Target, a three-helix bundle dimerization domain-containing protein from Micrococcales (possibly one domain of the full protein): MSKLDERQALEEVCQRLGTRFPHLPAAQVRATVEQVHARFDGPVRDYVPLLVEREARAQLTAMGRRGEEAQEEVVAG

Starting binder, a 120-residue nanobody (VHH): EVQLVESGGGLVQAGGSLRLSCAASGFTISNAYTTWYRQAPGKEREWVAAIPDGGATYYADSVKGRFTISRDNSKNTVYLQMNSLKPEDTAVYYCNVMLSVYFRGGNNYWGQGTQVTVSS

Structure prediction before any mutation:
């Protein structure tokens, strides 16, 4: 998979996740996809968009639930 | 032990500026996904800005052009520069850090928050 093809596939991931999480800002979806994508390394790229989508979806799901319950998980110093 | 301390909040008149700091200890912030959230009384916590470990910056539409998130690795600190403040920016601002781990929800840390109050 070329870098151009991978980048286009990630844009499609952002669009699908934006549809799945219509209440979250589009910039949040893009930031989360970019963060997850930055963690994938290695020469075999064909699965990267699929794995990025699955992990980013999990993180965005957790962020959605956090809007109602996660405020109580405060790191105390 | 991981610790996040927000600072820089306060009372400011509309049109003014503040710089918030999120100082980290117990890990190196350069590899972390750092997010600012804010919460006004009676409202849900709102995502404001983020800086992934690649250094690109992302903003909610309501703050784009007025707020700038940045990272200073030498101080292990992430900043939120807030310019052209409006009364609707009044909230407690929270720093959130996600460490670089797969599929582990336990590596998501929050600071205690810093109050920002913008008077008209």
């Amino acid at each position: 998979m070329s870098k151009l093809d991978e980048r286009q596939a990630l844009e499609e991931v952002c669009q699908r996740l934006g549809t799945r999480f219509p209440h979250l800002p589009a910039a949040q979806v893009r930031a989360t996809v970019e963060q997850v994508h930055a963690r994938f390394d290695g020469p075999v790229r064909d699965y990267v968009p699929l794995l990025v989508e699955r992990e980013a979806r999990a993180q965005l799901t957790a962020m959605g639930r956090r809007g109602e319950e996660a405020q109580e998980e405060v790191v105390a110093g | 032990e991981v610790q996040l301390v927000e600072s820089g909040g306060g009372l400011v008149q509309a049109g003014g500026s503040l710089r918030l700091s999120c100082a980290a200890s117990g890990f190196t912030i350069s590899n972390a996904y750092t997010t600012w959230y804010r919460q006004a009384p009676g409202k849900e916590r709102e995502w404001v800005a983020a800086i992934p470990d690649g250094g690109a910056t992302y903003y909610a539409d309501s703050v784009k052009g007025r707020f700038t998130i940045s990272r200073d690795n030498s101080k292990n600190t992430v900043y939120l520069q807030m310019n052209s403040l409006k009364p609707e920016d009044t909230a407690v601002y929270y720093c959130n850090v996600m460490l670089s781990v797969y599929f582990r929800g336990g590596n998501n840390y929050w600071g205690q928050g810093t109050q920002v109050t913008v008077s008209s």

The site is a mostly helical surface of the target, including the stretch from Pro25 to Arg39. In the starting complex, the binder's Tyr33 (CDR1) packs against target Ala31, Thr32, Gln35 and Met63 and hydrogen-bonds to Thr32, while the backbone of binder Asn31 bonds to target Arg39. In CDR2, Pro52 rests on target Gln35, Tyr58 covers Arg30, Ala31 and Glu34, and Asp53 makes a backbone hydrogen bond to Gln35 and a salt bridge to Arg39. Framework Trp47 lies over target Pro25, Ala27 and Gln28. From CDR3, Phe103 reaches target Glu55 and Asn108 reaches Arg66.

All structures and binding effects here are computed, not measured. Numbering runs sequentially along each chain and follows no antibody scheme. Every change is in the binder, and each mutant is built on and compared with the incumbent, the best design up to that point.

N108G is predicted to bind about as tightly as the starting design. Glycine gives up this CDR3 position's contact with target Arg66, and the binder shifts. Phe103 gains packing on target Val36 and Gln59, while Tyr33 loses its bond to the Thr32 backbone and Tyr58 leaves Glu34. The gains and losses may simply cancel.

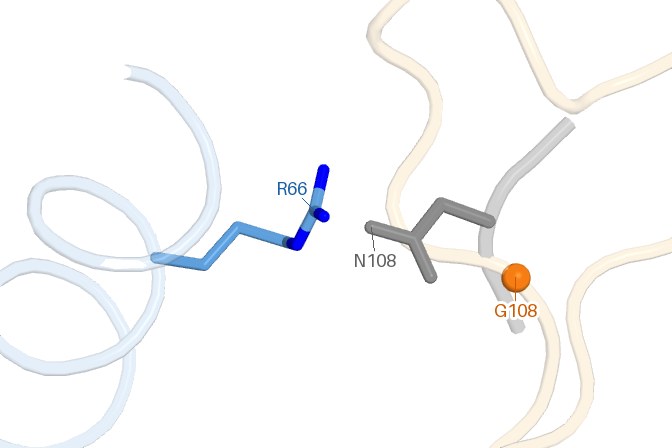
N108G beside target Arg66, with the old side chain in gray, the new one in orange and target residues in blue. Throughout, dashed lines are the polar contacts of just the one model drawn; the discussion ignores those that don't recur across predictions.

Y109A also leaves predicted binding essentially unchanged. Neither tyrosine nor alanine holds a steady contact from this CDR3 position, so the ring appears dispensable. A salt bridge forms between binder Arg104 and target Glu55, without evident benefit.

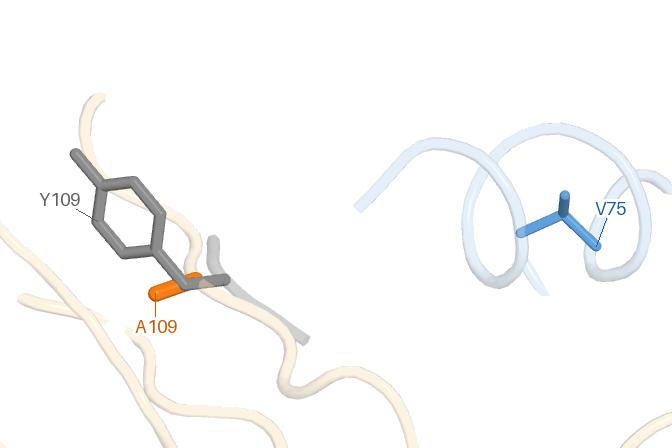
Y109A, shown with target Val75.

A32Q+Y58N is predicted to bind much more weakly, and the mutant has no reliable docked position. Binder Ala32 in CDR1 has no steady target contact, whereas Tyr58 spans target Arg30, Ala31 and Glu34. Trading that broad ring for a small amide is a plausible cause, but the pair cannot separate it from the effect of Gln32.

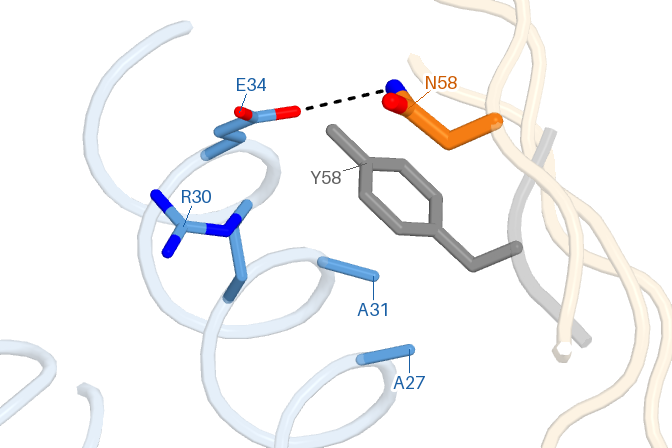
Y58N with target Ala27, Arg30, Ala31 and Glu34.

Y58I alone brings a large drop in predicted binding, again with no dependable placement on the target. Hydrophobicity is evidently not enough here. A flat ring can cover target Ala31 and the aliphatic stems of Arg30 and Glu34, which a shorter, branched side chain probably cannot.

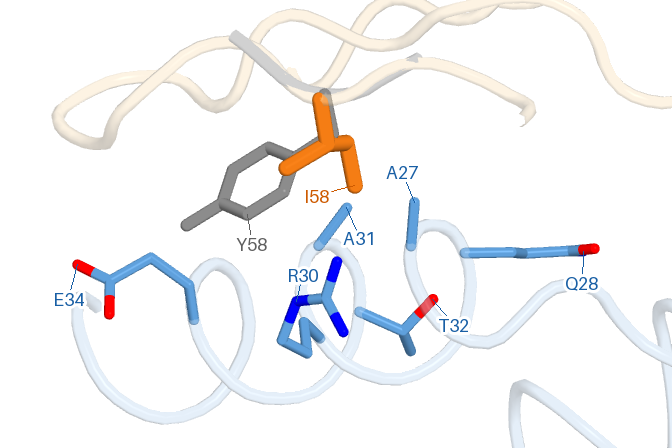
Y58I laid onto the earlier design's pose, with target Ala27, Gln28, Arg30, Ala31, Thr32 and Glu34.

With Y102A, predicted binding stays about level. In the incumbent this CDR3 tyrosine only grazes target Arg39, so there is little to lose, and alanine makes no lasting contact. Binder Met98 settles onto target Met63 as Phe103 comes off Glu55.

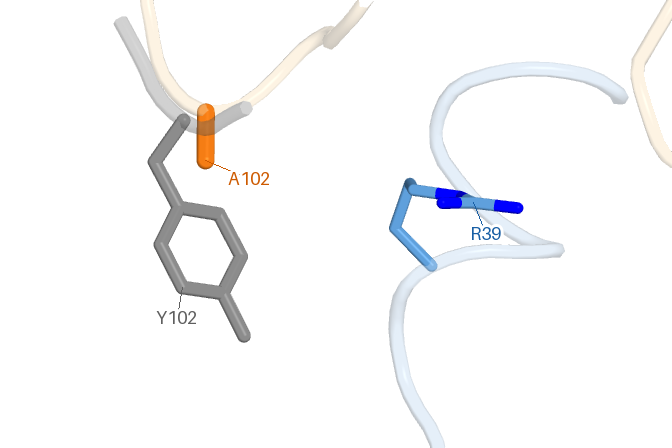
Y102A next to target Arg39.

P52E is predicted to bind far more weakly, and its complex is too uncertain to assign contacts. The CDR2 proline it replaces packs on target Gln35, close to Glu34. A longer, charged side chain may be hard to accommodate against the helix and may be repelled by that glutamate.

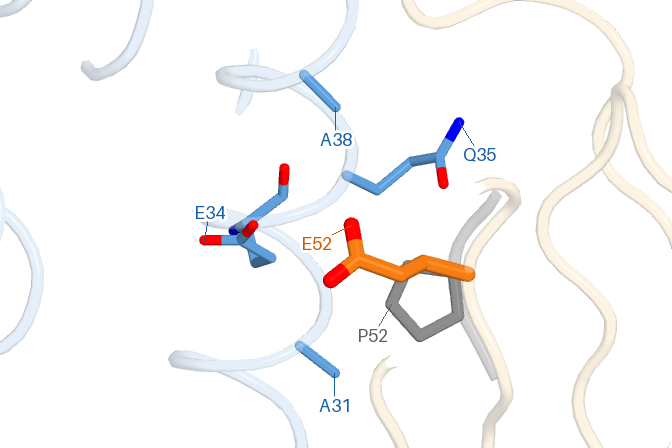
P52E placed on the earlier design's pose, with target Ala31, Glu34, Gln35 and Ala38.

Y33A+A50L likewise weakens predicted binding sharply, leaving no trustworthy pose. Alanine removes the side chain that packs on target Ala31, Thr32, Gln35 and Met63. Leucine adds bulk in CDR2, where binder Ala50 just brushes target Ala31. Lost packing, crowding or both could be responsible.

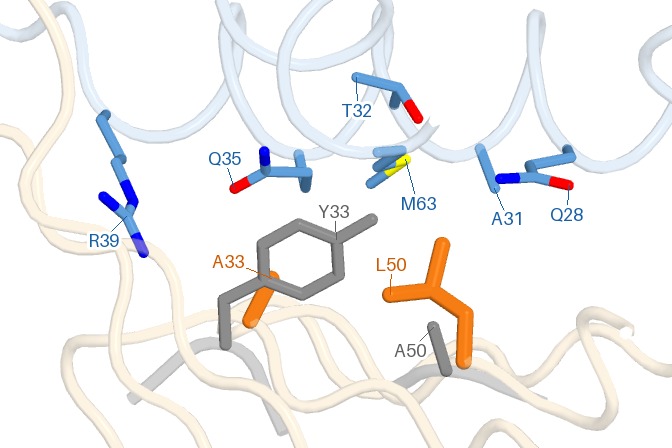
Y33A+A50L with target Gln28, Ala31, Thr32, Gln35, Arg39 and Met63.

For P52D+M98Q, the prediction is much weaker binding and no well-defined complex. Aspartate again puts an acid where proline meets target Gln35, and glutamine makes a light CDR3 contact with target Gln59 and Met63 more polar. The result agrees with P52E in suggesting that position 52 dislikes negative charge, though Gln98 may contribute.

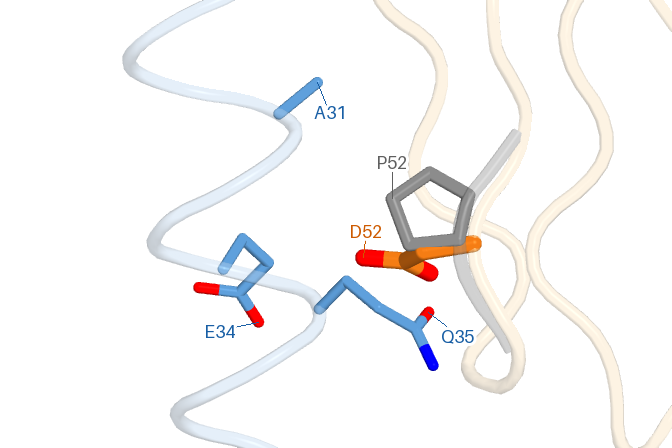
P52D overlaid on the earlier design's pose, with target Ala31, Glu34 and Gln35.

Y102R+F103R is predicted to bind much as the incumbent does. Arg102 exchanges a glancing contact with target Arg39 for one with Glu55, Arg103 loses the phenylalanine's packing on Glu55, and binder Met98 gains target Met63. Neither arginine forms a salt bridge, so placing positive charge near an acid seems insufficient in this loop.

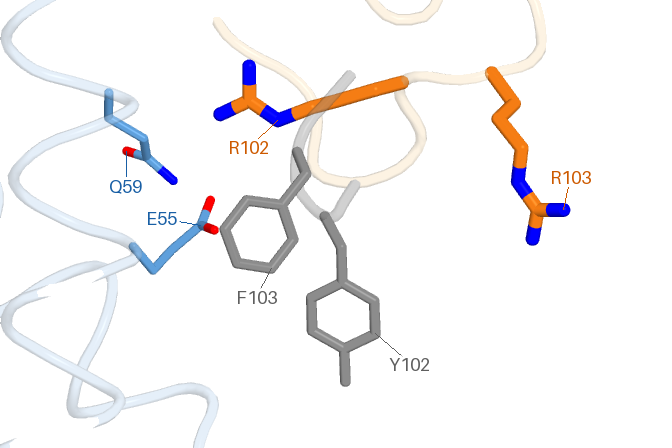
Y102R+F103R with target Glu55 and Gln59, the old binder laid onto the new pose.

P52V+M98F is predicted to bind more tightly and becomes the incumbent. The binder repositions, with Val52 packing on target Ala31 as well as Gln35, and Phe98 packing on Gln59, which methionine only skimmed. Both changes give a nonpolar side chain fuller contact with a helix, although the credit cannot be divided between them.

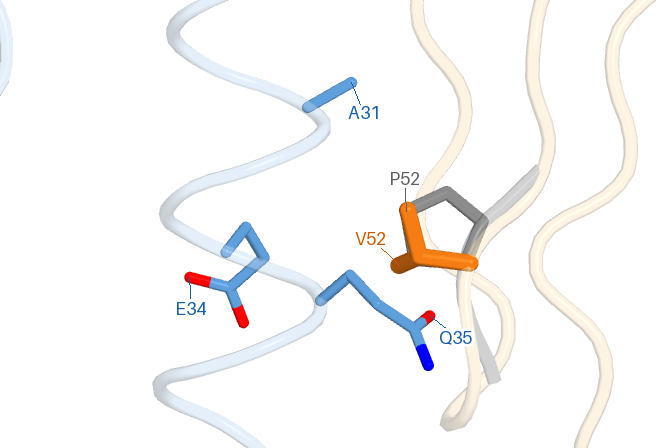
P52V with target Ala31, Glu34 and Gln35.

D53S makes little difference to predicted binding and is not kept. Serine preserves this CDR2 position's backbone bond to target Gln35 and adds a second hydrogen bond to it. The salt bridge to target Arg39 goes, as does binder Asn31's bond to that arginine. The new bond may compensate, or the salt bridge may be worth little.

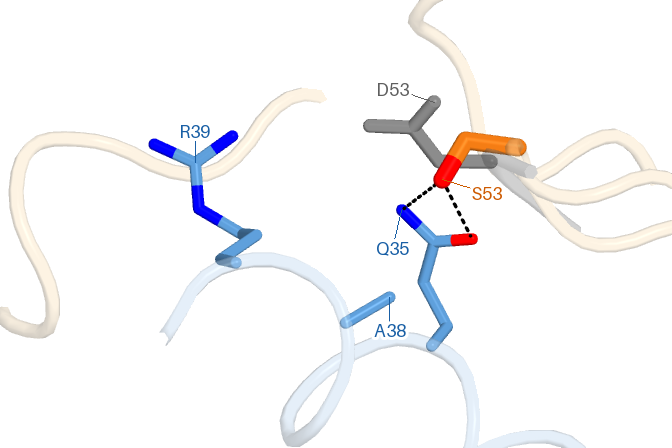
D53S with target Gln35, Ala38 and Arg39.

Y33M tightens predicted binding further and is carried forward. Methionine keeps the packing on target Ala31, Thr32 and Gln35, but gives up Met63 and both hydrogen bonds to Thr32. Nearby, binder Asn31 gains a backbone bond to target Gln35 and Asp53 packs on Ala38, while Tyr58 leaves Glu34. The useful part of position 33 therefore seems to be its nonpolar bulk, and a flexible chain may let the neighbors seat better.

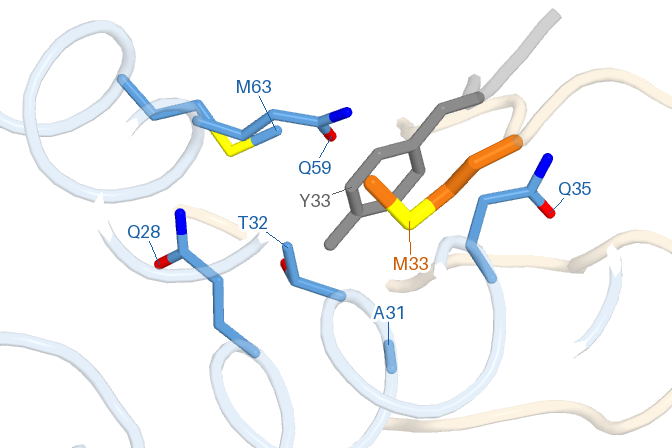
Y33M with target Gln28, Ala31, Thr32, Gln35, Gln59 and Met63.

Repeated on this incumbent, D53S is again predicted to bind about equally well. Aspartate now has no salt bridge to lose, and serine trades its packing on target Ala38 for an extra hydrogen bond to Gln35. The pose moves, and binder Asn31 loses its bond to Gln35. The backbone bond from position 53 survives in both serine mutants and may matter more than the side chain.

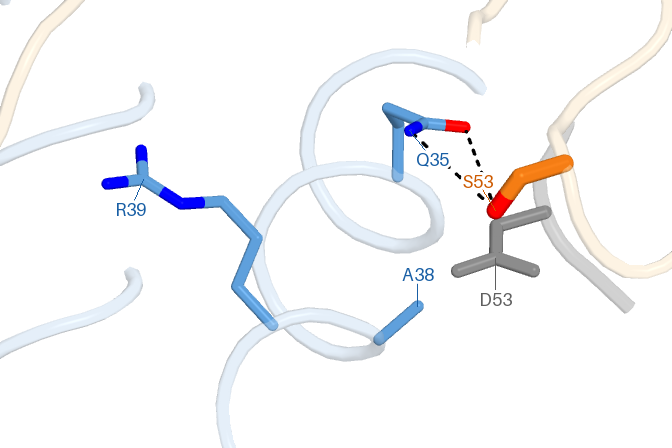
D53S with target Gln35, Ala38 and Arg39 drawn.

F98L produces no clear change in predicted binding, so Phe98 stays. Phenylalanine packs on target Gln59 and Met63, while leucine only grazes them in a shifted pose. An aromatic ring is apparently not essential here. This hints that Val52 matters in the earlier pair, but does not establish it.

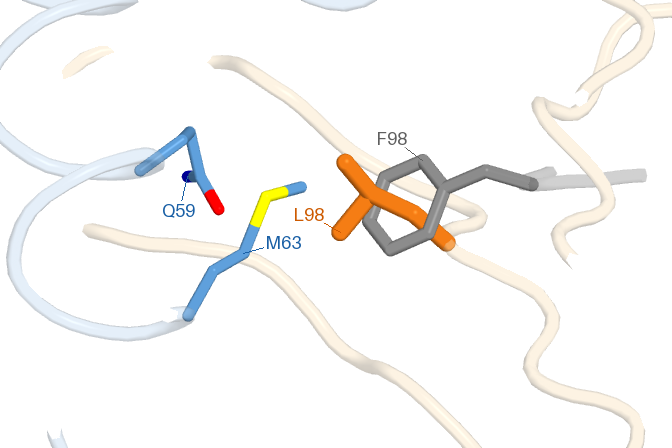
F98L with target Gln59 and Met63.

N107K is predicted to bind more tightly and takes over as the incumbent. Neither asparagine nor lysine steadily touches the target from this CDR3 position, so direct contacts do not explain the gain. The pose does shift: binder Tyr37 packs on target Gly64, and Tyr102 bonds to the Gln35 backbone. Binder Arg45 also comes close to target Arg66, a like-charge pairing that is apparently tolerated. Lysine may act indirectly, through the shape of the loop.

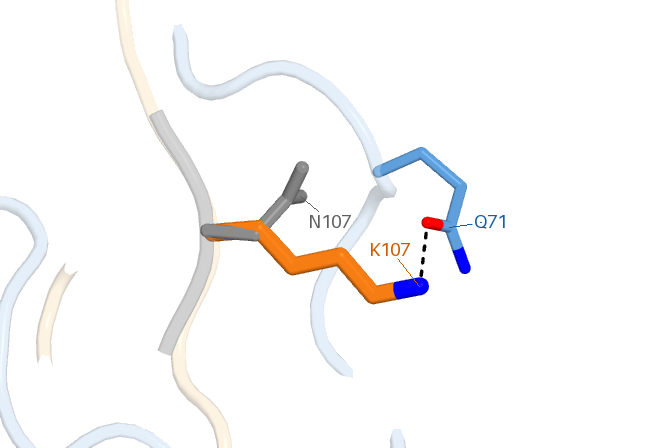
N107K with target Gln71, the old binder laid onto the new pose.

N108D is predicted to bind more weakly and is dropped. In this incumbent, Asn108 hydrogen-bonds to the backbones of target Ala62 and Gly64 and packs on Met63 and Gly64, whereas aspartate merely brushes Arg66. The binder moves, losing the Tyr37 contact with Gly64, Phe98's with Ala62 and Tyr102's bond to Gln35. Asparagine can donate hydrogen bonds to backbone carbonyls and aspartate cannot, which may explain the loss. The neutral N108G result comes from the starting design, where those bonds are absent.

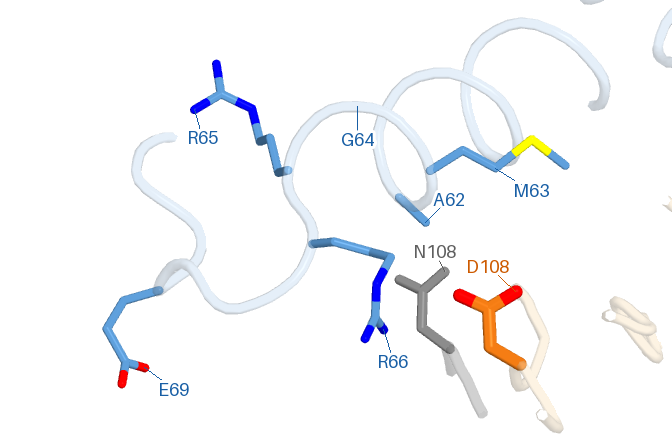
N108D with target Ala62, Met63, Gly64, Arg65, Arg66 and Glu69.

The best design overall carries Y33M+P52V+M98F+N107K and is predicted to bind much more tightly than the start, with a confidently modelled interface: EVQLVESGGGLVQAGGSLRLSCAASGFTISNAMTTWYRQAPGKEREWVAAIVDGGATYYADSVKGRFTISRDNSKNTVYLQMNSLKPEDTAVYYCNVFLSVYFRGGKNYWGQGTQVTVSS

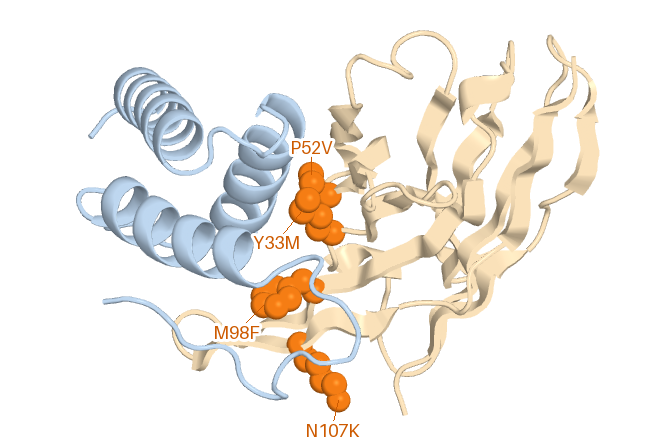
The whole final complex, with the target in pale blue, the binder in pale orange and the side chains that differ from the start as orange spheres.

The predictions favor a binder that covers the target's helix around Ala31, Thr32 and Gln35 with uncharged side chains: methionine at 33, a compact nonpolar residue such as valine at 52, and tyrosine at 58. Trp47, never varied, extends that cover to target Pro25, Ala27 and Gln28. Position 53 supplies a backbone bond to target Gln35 with either aspartate or serine, and position 98 accepts phenylalanine or leucine over target Gln59 and Met63.

On the CDR3 side, the predictions favor lysine at 107 and asparagine at 108, whose amide engages the target backbone at Ala62 and Gly64, next to framework contacts from Tyr37, Arg45 and Trp110. Tyr102 and Phe103 pack around target Phe40 and Glu55 in the final pose, so their tolerance of substitution in the starting design may not carry over. The changes to avoid are an acid at 52 or 108, loss of the ring at 58, and alanine at 33 combined with leucine at 50.